# A two-helix minibinder on a PaaI family thioesterase: mutations and their predicted effects

## The surface and the template

The binder covers a largely greasy patch of a bacterial PaaI family thioesterase, a member of an enzyme class that cleaves thioester bonds. The patch combines the target's N-terminal strand, one face of a helix, and the loop that follows that helix. Leucine, phenylalanine and methionine side chains dominate it, while exposed backbone groups at its edges offer hydrogen bonds.

The target sequence is: MRLLYLGDGEASFEAFPSRKFYNPQQRTHGGYAAALLDSAMGCAIFSRLGKESNFGTIELKVNFVRGIFAETGRLTCTGKVIHFGRRIQTAEARIIDAAGKLYAHGSGTFMVYNE

The starting minibinder, which is the first template, is: QHPSAFTEMMLMMARDAVELIKEGKIKDKELVRRIFNNARDYYKNKGFEEAVKVFKEKLKELAKQ

In this design, binder helix 1 lies against the target's N-terminal residues Met1 to Leu6, Phe13, and the helix residues Ser39, Gly42, Cys43 and Phe46. Binder helix 2 covers Phe46, Ser47 and the loop near Leu49 and Gly50. Every structure and every binding outcome below is computed; no laboratory measurement of affinity supports them. Each round mutates the current template, and a mutation is carried forward only if predicted binding improves.

## Round 1: Met13→Ile

Met13, in binder helix 1, is mutated to Ile, and predicted binding is stronger, so Ile13 enters the template. The methionine touches only the target's Leu6. The isoleucine reaches Leu3, Leu6, Phe13 and Cys43, and binder residues Phe6, Met9 and Ile26 also gain contacts nearby. A compact, branched hydrophobic side chain probably fills this greasy pocket better than a flexible one.

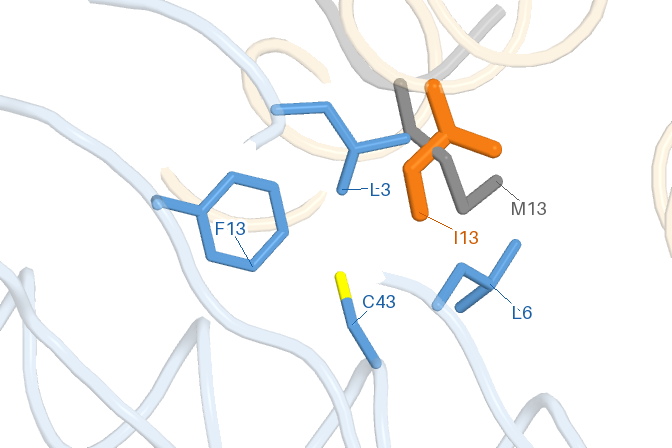
Close-up of Met13→Ile, with the old side chain in gray, the new one in orange and the target's Leu3, Leu6, Phe13 and Cys43 in blue. Here and below, any dashes link polar atoms that lie close in one sampled model; a bond that most other predictions lack is treated as absent in the text.

## Round 2: Met10→Tyr and Leu31→Phe

With Met10 in helix 1 mutated to Tyr and Leu31 in helix 2 to Phe, predicted binding is far weaker, and the template stays as it is. Met10 sits against the target's Cys43 and Phe46, whereas Tyr10 holds no steady contact. Phe31 still finds Leu6, Gly7 and Ser47, but loses Asp8. Binder Phe6 also gives up its backbone hydrogen bond to Ser39. The larger, more polar Tyr10 may suit the greasy site poorly, though the two mutations cannot be separated.

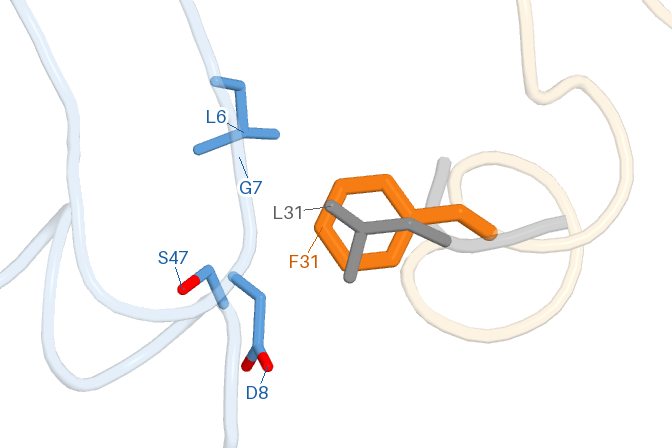
Close-up of Leu31→Phe beside the target's Leu6, Gly7, Asp8 and Ser47.

## Round 3: Met9→Trp

Replacing Met9 of helix 1 with Trp makes predicted binding far weaker, and the template is retained. Met9 lies against the target's Met1, Phe13, Leu36, Ser39 and Cys43. Trp9 gains a hydrogen bond to Ser39 but loses Phe13 and Cys43, and the backbone hydrogen bond from binder Phe6 to Ser39 disappears too. The likely problem is size: the bulky ring seems to disturb its neighbors more than the new bond repays.

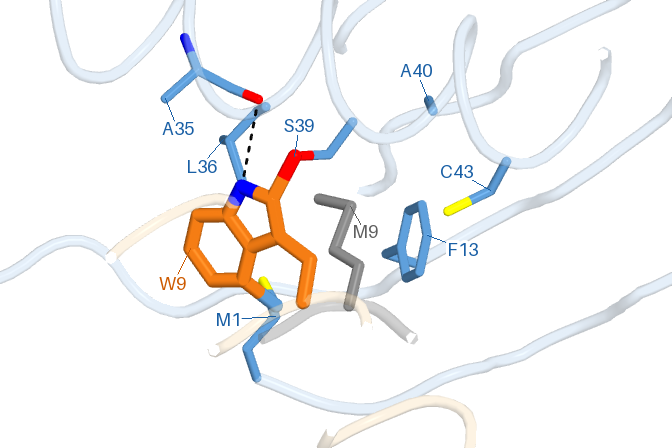
Close-up of Met9→Trp with the target's Met1, Phe13, Ala35, Leu36, Ser39, Ala40 and Cys43.

## Round 4: Leu31→His and Ile35→Tyr

Here two helix 2 residues change, Leu31 to His and Ile35 to Tyr, and predicted binding is essentially unchanged; the template is kept. His31 retains Gly7, loses Asp8 and hydrogen-bonds to the backbone of the target's Ser47. Binder Arg34, which makes that kind of bond to Ser47 in the template, no longer does. Tyr35 keeps the same neighbors as Ile35: Leu6, Phe46 and Ser47. One polar contact appears to stand in for another, which would fit the level result.

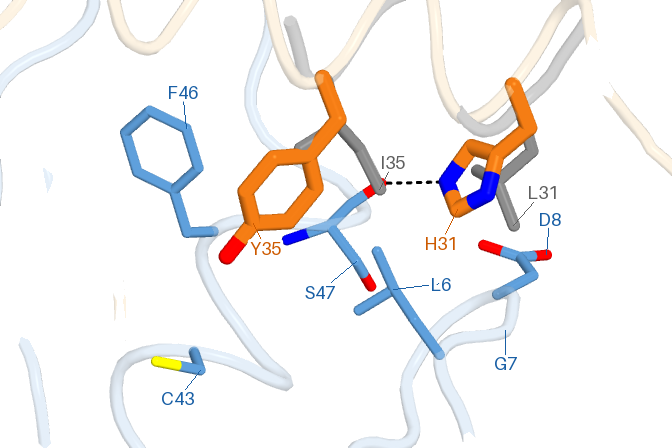
Close-up of Leu31→His and Ile35→Tyr with the target's Leu6, Gly7, Asp8, Cys43, Phe46 and Ser47.

## Round 5: Ile26→Arg

Ile26, in the loop between the binder's helices, becomes Arg. Predicted binding is weaker, so the template does not change. The isoleucine rests on the target's Leu6. The arginine still touches Leu6 and adds a hydrogen bond to its backbone, yet binder residues Met9, Met10 and Leu20 lose contacts with Leu36, Cys43 and Leu4 respectively. A charged side chain is probably a poor exchange for a greasy one beside a leucine, even with the extra bond.

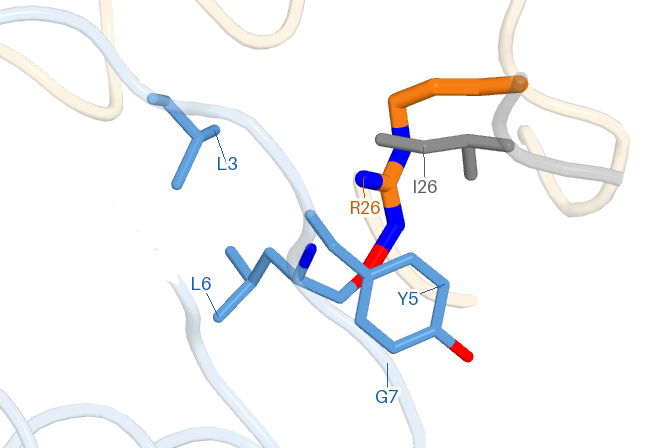
Close-up of Ile26→Arg with the target's Leu3, Tyr5, Leu6 and Gly7.

## Round 6: Ala5→Glu and Asp16→Lys

Both mutations fall in helix 1, Ala5 to Glu and Asp16 to Lys, and together they leave predicted binding far weaker. The template stands. Ala5 lies at the edge of the interface, near the target's Ala35 and Ser39, while Asp16 hydrogen-bonds to the backbone of Leu3. The model of the variant is too uncertain for its contacts to be read. Reversing the charge at 16, close to the target's Arg2, is a plausible cause, but Glu5 may contribute.

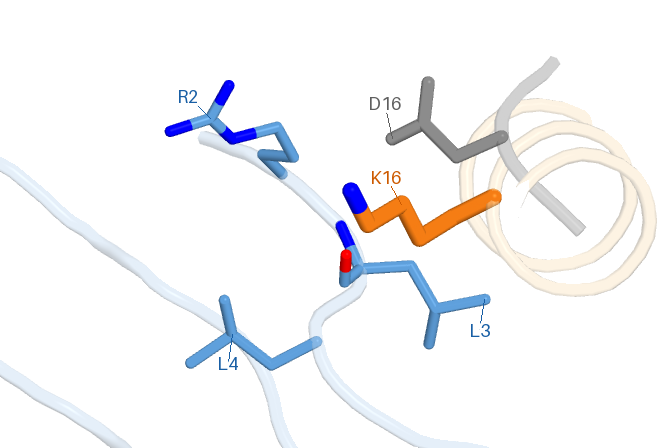
Close-up of Asp16→Lys, with the variant laid onto the earlier design's pose, near the target's Arg2, Leu3 and Leu4.

## Round 7: Ile35→Val

Ile35, in helix 2, is shortened to Val, and predicted binding is stronger. Val35 joins Ile13 in the template. Both side chains touch the target's Leu6, Phe46 and Ser47, so the direct contacts do not account for the gain. The one recorded difference is nearby, where binder Leu31 now also reaches Leu6. Perhaps the slightly smaller residue lets helix 2 settle more closely.

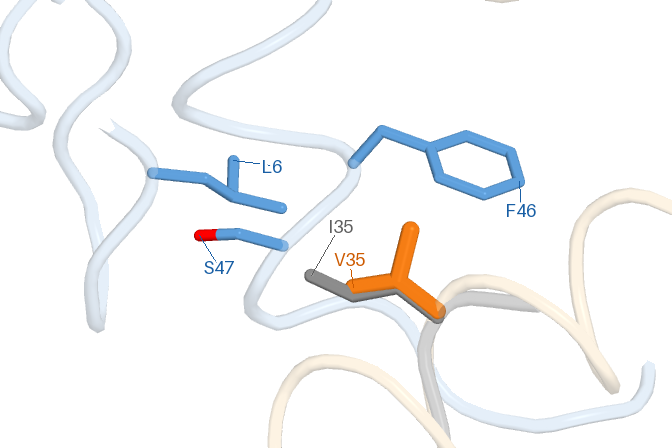
Close-up of Ile35→Val with the target's Leu6, Phe46 and Ser47.

## Round 8: Gln65→Val

Gln65, the binder's C-terminal residue, is mutated to Val, with no real change in predicted binding; the template remains. Neither side chain makes a steady contact with the target. The position appears to lie outside the interface, so exchanging a polar residue for a greasy one there has little to act on.

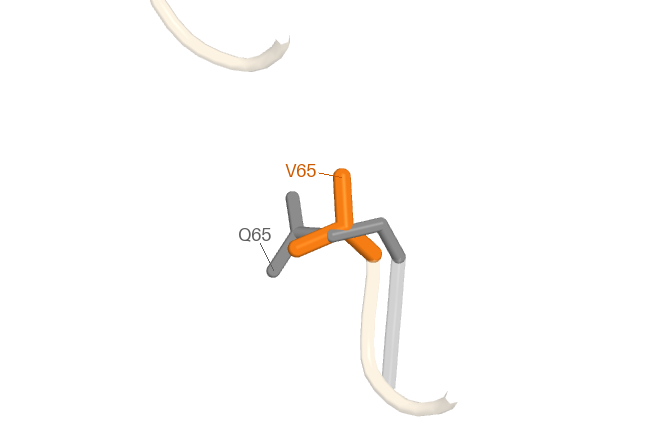
Close-up of Gln65→Val, where no target residue is close enough to be drawn.

## Round 9: Met12→Phe and Tyr42→Lys

Met12 in helix 1 becomes Phe and Tyr42 in helix 2 becomes Lys. Predicted binding is far weaker, and the template is unaltered. In the template, Met12 covers the target's Met1, and Tyr42 lies against Phe46. No reliable placement of the variant is available, so its contacts remain unknown. Losing an aromatic partner for Phe46 in favor of a charged lysine could be costly, but so could the bulk of Phe12, and this pair does not tell them apart.

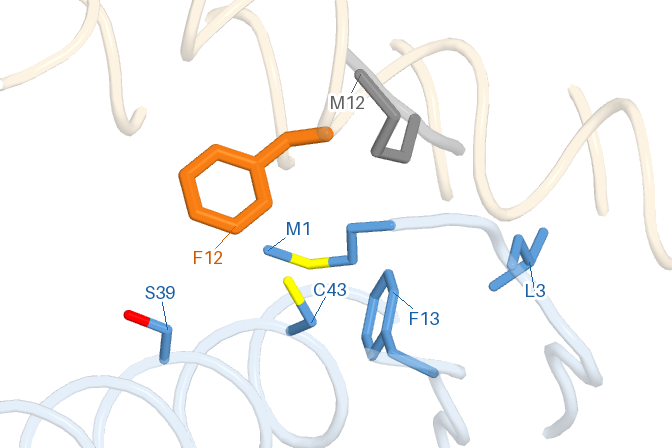
Close-up of Met12→Phe, with the variant laid onto the earlier design's pose, near the target's Met1, Leu3, Phe13, Ser39 and Cys43.

## Round 10: Met9→Phe and Leu31→Lys

This round mutates Met9 in helix 1 to Phe and Leu31 in helix 2 to Lys, and predicted binding is far weaker. The template carries on unchanged. Met9 is among its most deeply engaged residues, touching the target's Met1, Phe13, Leu36, Ser39, Ala40 and Cys43; Leu31 covers Leu6, Gly7 and Asp8. The variant's pose is not trustworthy enough to compare. A rigid ring at 9 and a charge placed against Leu6 are both reasonable suspects.

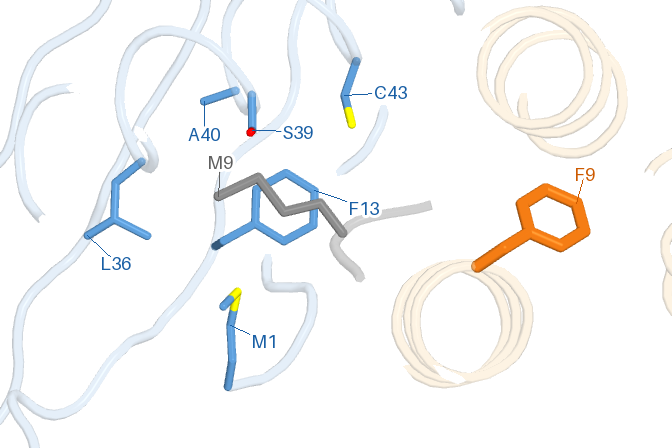
Close-up of Met9→Phe, with the variant laid onto the earlier design's pose, near the target's Met1, Phe13, Leu36, Ser39, Ala40 and Cys43.

## Round 11: Glu8→Asp

Glu8, in helix 1, is shortened to Asp. Predicted binding stays about level, and so does the template. Glu8 only grazes the target's Met1, and Asp8 of the binder has no steady contact at all. The charge is the same and little contact is at stake, which probably explains the small effect.

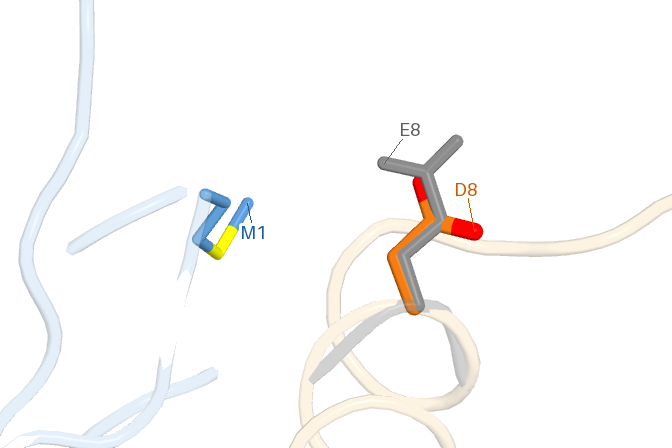
Close-up of the binder's Glu8→Asp near the target's Met1.

## Round 12: Ala39→Leu

Ala39, in helix 2, is enlarged to Leu, and predicted binding is weaker; the template is kept. Both residues rest on the target's Phe46. Elsewhere, binder Phe6 and Met9 lose Cys43, and Met9 also loses Ala40, while Met12 gains Arg2 and Leu3. The extra bulk on helix 2 may push helix 1 slightly out of place.

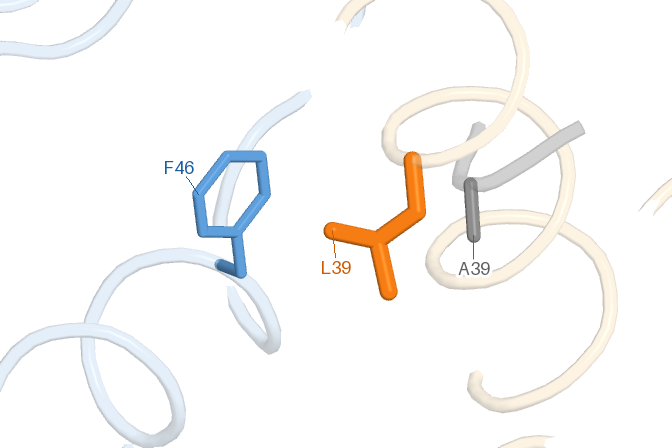
Close-up of Ala39→Leu with the target's Phe46.

## Round 13: Glu8→Asn and Leu20→Phe

In helix 1, Glu8 is mutated to Asn and Leu20 to Phe, and predicted binding is far weaker. The template persists. Leu20 covers the target's Leu3 and Leu4, but Phe20 keeps only Leu3. Binder Met9 loses Leu36 and Ala40, and Met10 loses Cys43. Asn8 makes no steady contact. The larger ring at 20 may fit less well, although the change at 8 cannot be excluded.

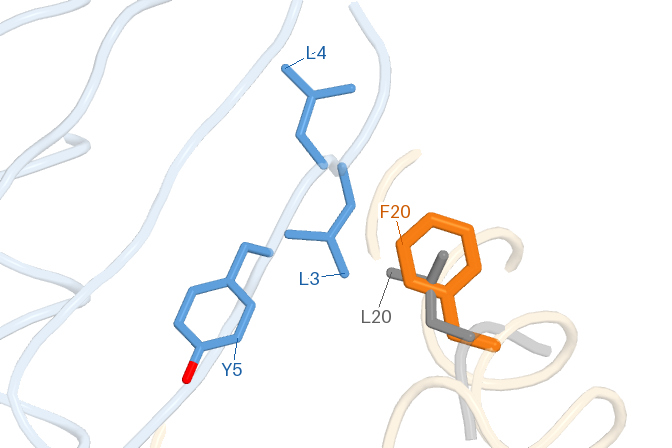
Close-up of Leu20→Phe with the target's Leu3, Leu4 and Tyr5.

## Round 14: Ile13→Met and Asn38→Ala

Ile13 in helix 1 returns to Met, and Asn38 in helix 2 becomes Ala. Predicted binding is far weaker, leaving the template in place. Met13 keeps Leu3 and Leu6 but loses the target's Phe13 and Cys43. Ala38 still touches Phe46 but can no longer hydrogen-bond through its side chain to the backbone of Leu49. Poorer filling and a missing polar bond could both matter; their shares are unknown.

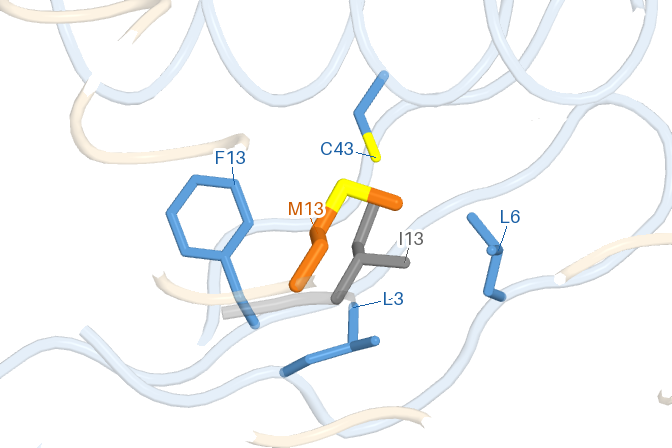
Close-up of the binder's Ile13→Met with the target's Leu3, Leu6, Phe13 and Cys43.

## Round 15: Ala17→Ile

Ala17, in helix 1, is mutated to Ile, and predicted binding is far weaker, so the template is not replaced. The alanine merely brushes the target's Leu3. The variant has no dependable pose, and its contacts therefore cannot explain the result. Size is the likeliest issue, since the isoleucine is greasy like its surroundings but much larger.

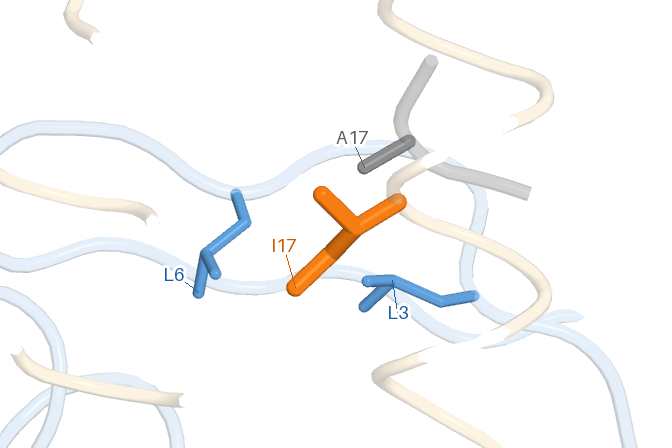
Close-up of Ala17→Ile with the target's Leu3 and Leu6.

## Round 16: Met12→Ala and Asn45→Lys

Met12 in helix 1 is cut back to Ala, and Asn45 in helix 2 becomes Lys. Predicted binding is stronger, and both mutations enter the template. Ala12 touches the target's Met1, Arg2 and Phe13, where Met12 reaches only Met1. Lys45 comes just within range of Glu52, an opposite charge, whereas Asn45 has no steady contact. The smaller side chain may allow a closer approach, but the credit cannot be divided between the two.

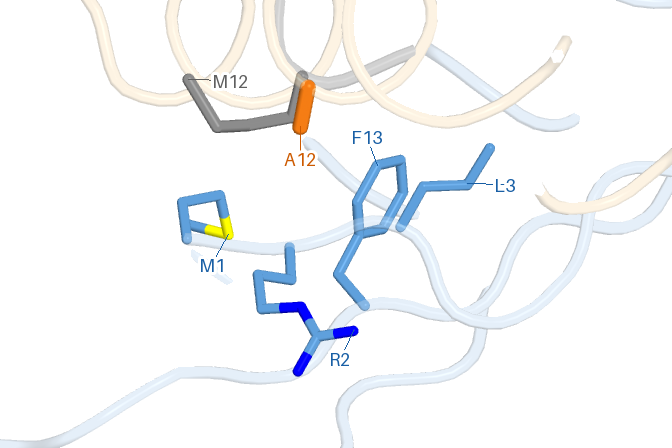
Close-up of Met12→Ala with the target's Met1, Arg2, Leu3 and Phe13.

## The best design

The best design is the template after round 16, carrying Met12→Ala, Met13→Ile, Ile35→Val and Asn45→Lys. Its predicted binding is far stronger than that of the starting minibinder, and its modelled interface is confident.

The final sequence is: QHPSAFTEMMLAIARDAVELIKEGKIKDKELVRRVFNNARDYYKKKGFEEAVKVFKEKLKELAKQ

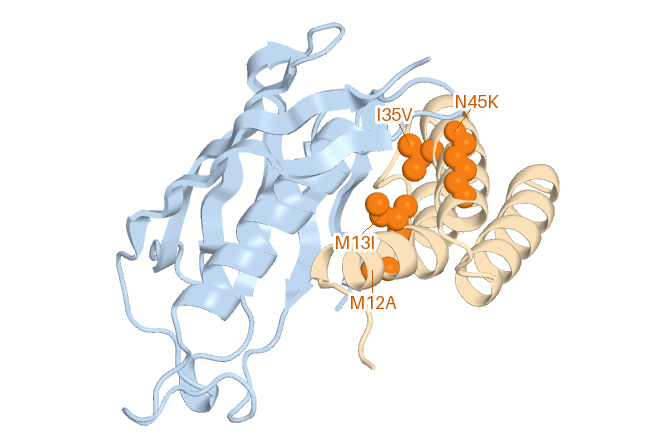
The whole final complex, with the target in pale blue, the binder in pale orange and the side chains that differ from the start as orange spheres.

## What this target wants from a binder

The predictions favor a closely fitted, greasy core on helix 1. Position 9 wants methionine: Trp alone is far weaker, and Phe fares no better alongside Lys31. Position 13 favors isoleucine, which improves on methionine by itself. Leucine at 20 and methionine at 10 also look worth keeping, though their replacements were tried only in pairs.

Small residues matter where the helices run close to the target. Alanine is favored at 17 and 39, where larger greasy residues weaken predicted binding. Alanine at 12 also looks good, but it arrives together with Lys45. On helix 2, valine at 35 is preferred to isoleucine, and the loop residue at 26 should stay greasy rather than charged.

Polar groups serve best at the rim, reaching the target's backbone: Asp16 to Leu3, Arg15 to Met1, Arg34 to Ser47 and Asn38 to Leu49. The paired mutations at 16 and 38 are consistent with this but do not prove it. Near the target's Glu52, a positive charge is a sensible choice, and the binder's own Asp41 sits there as a like charge that remains untested.

What to avoid, then, is added bulk at tight positions and charge against the leucines. Positions 8 and 65 tolerate the single changes tried, so they offer little to gain.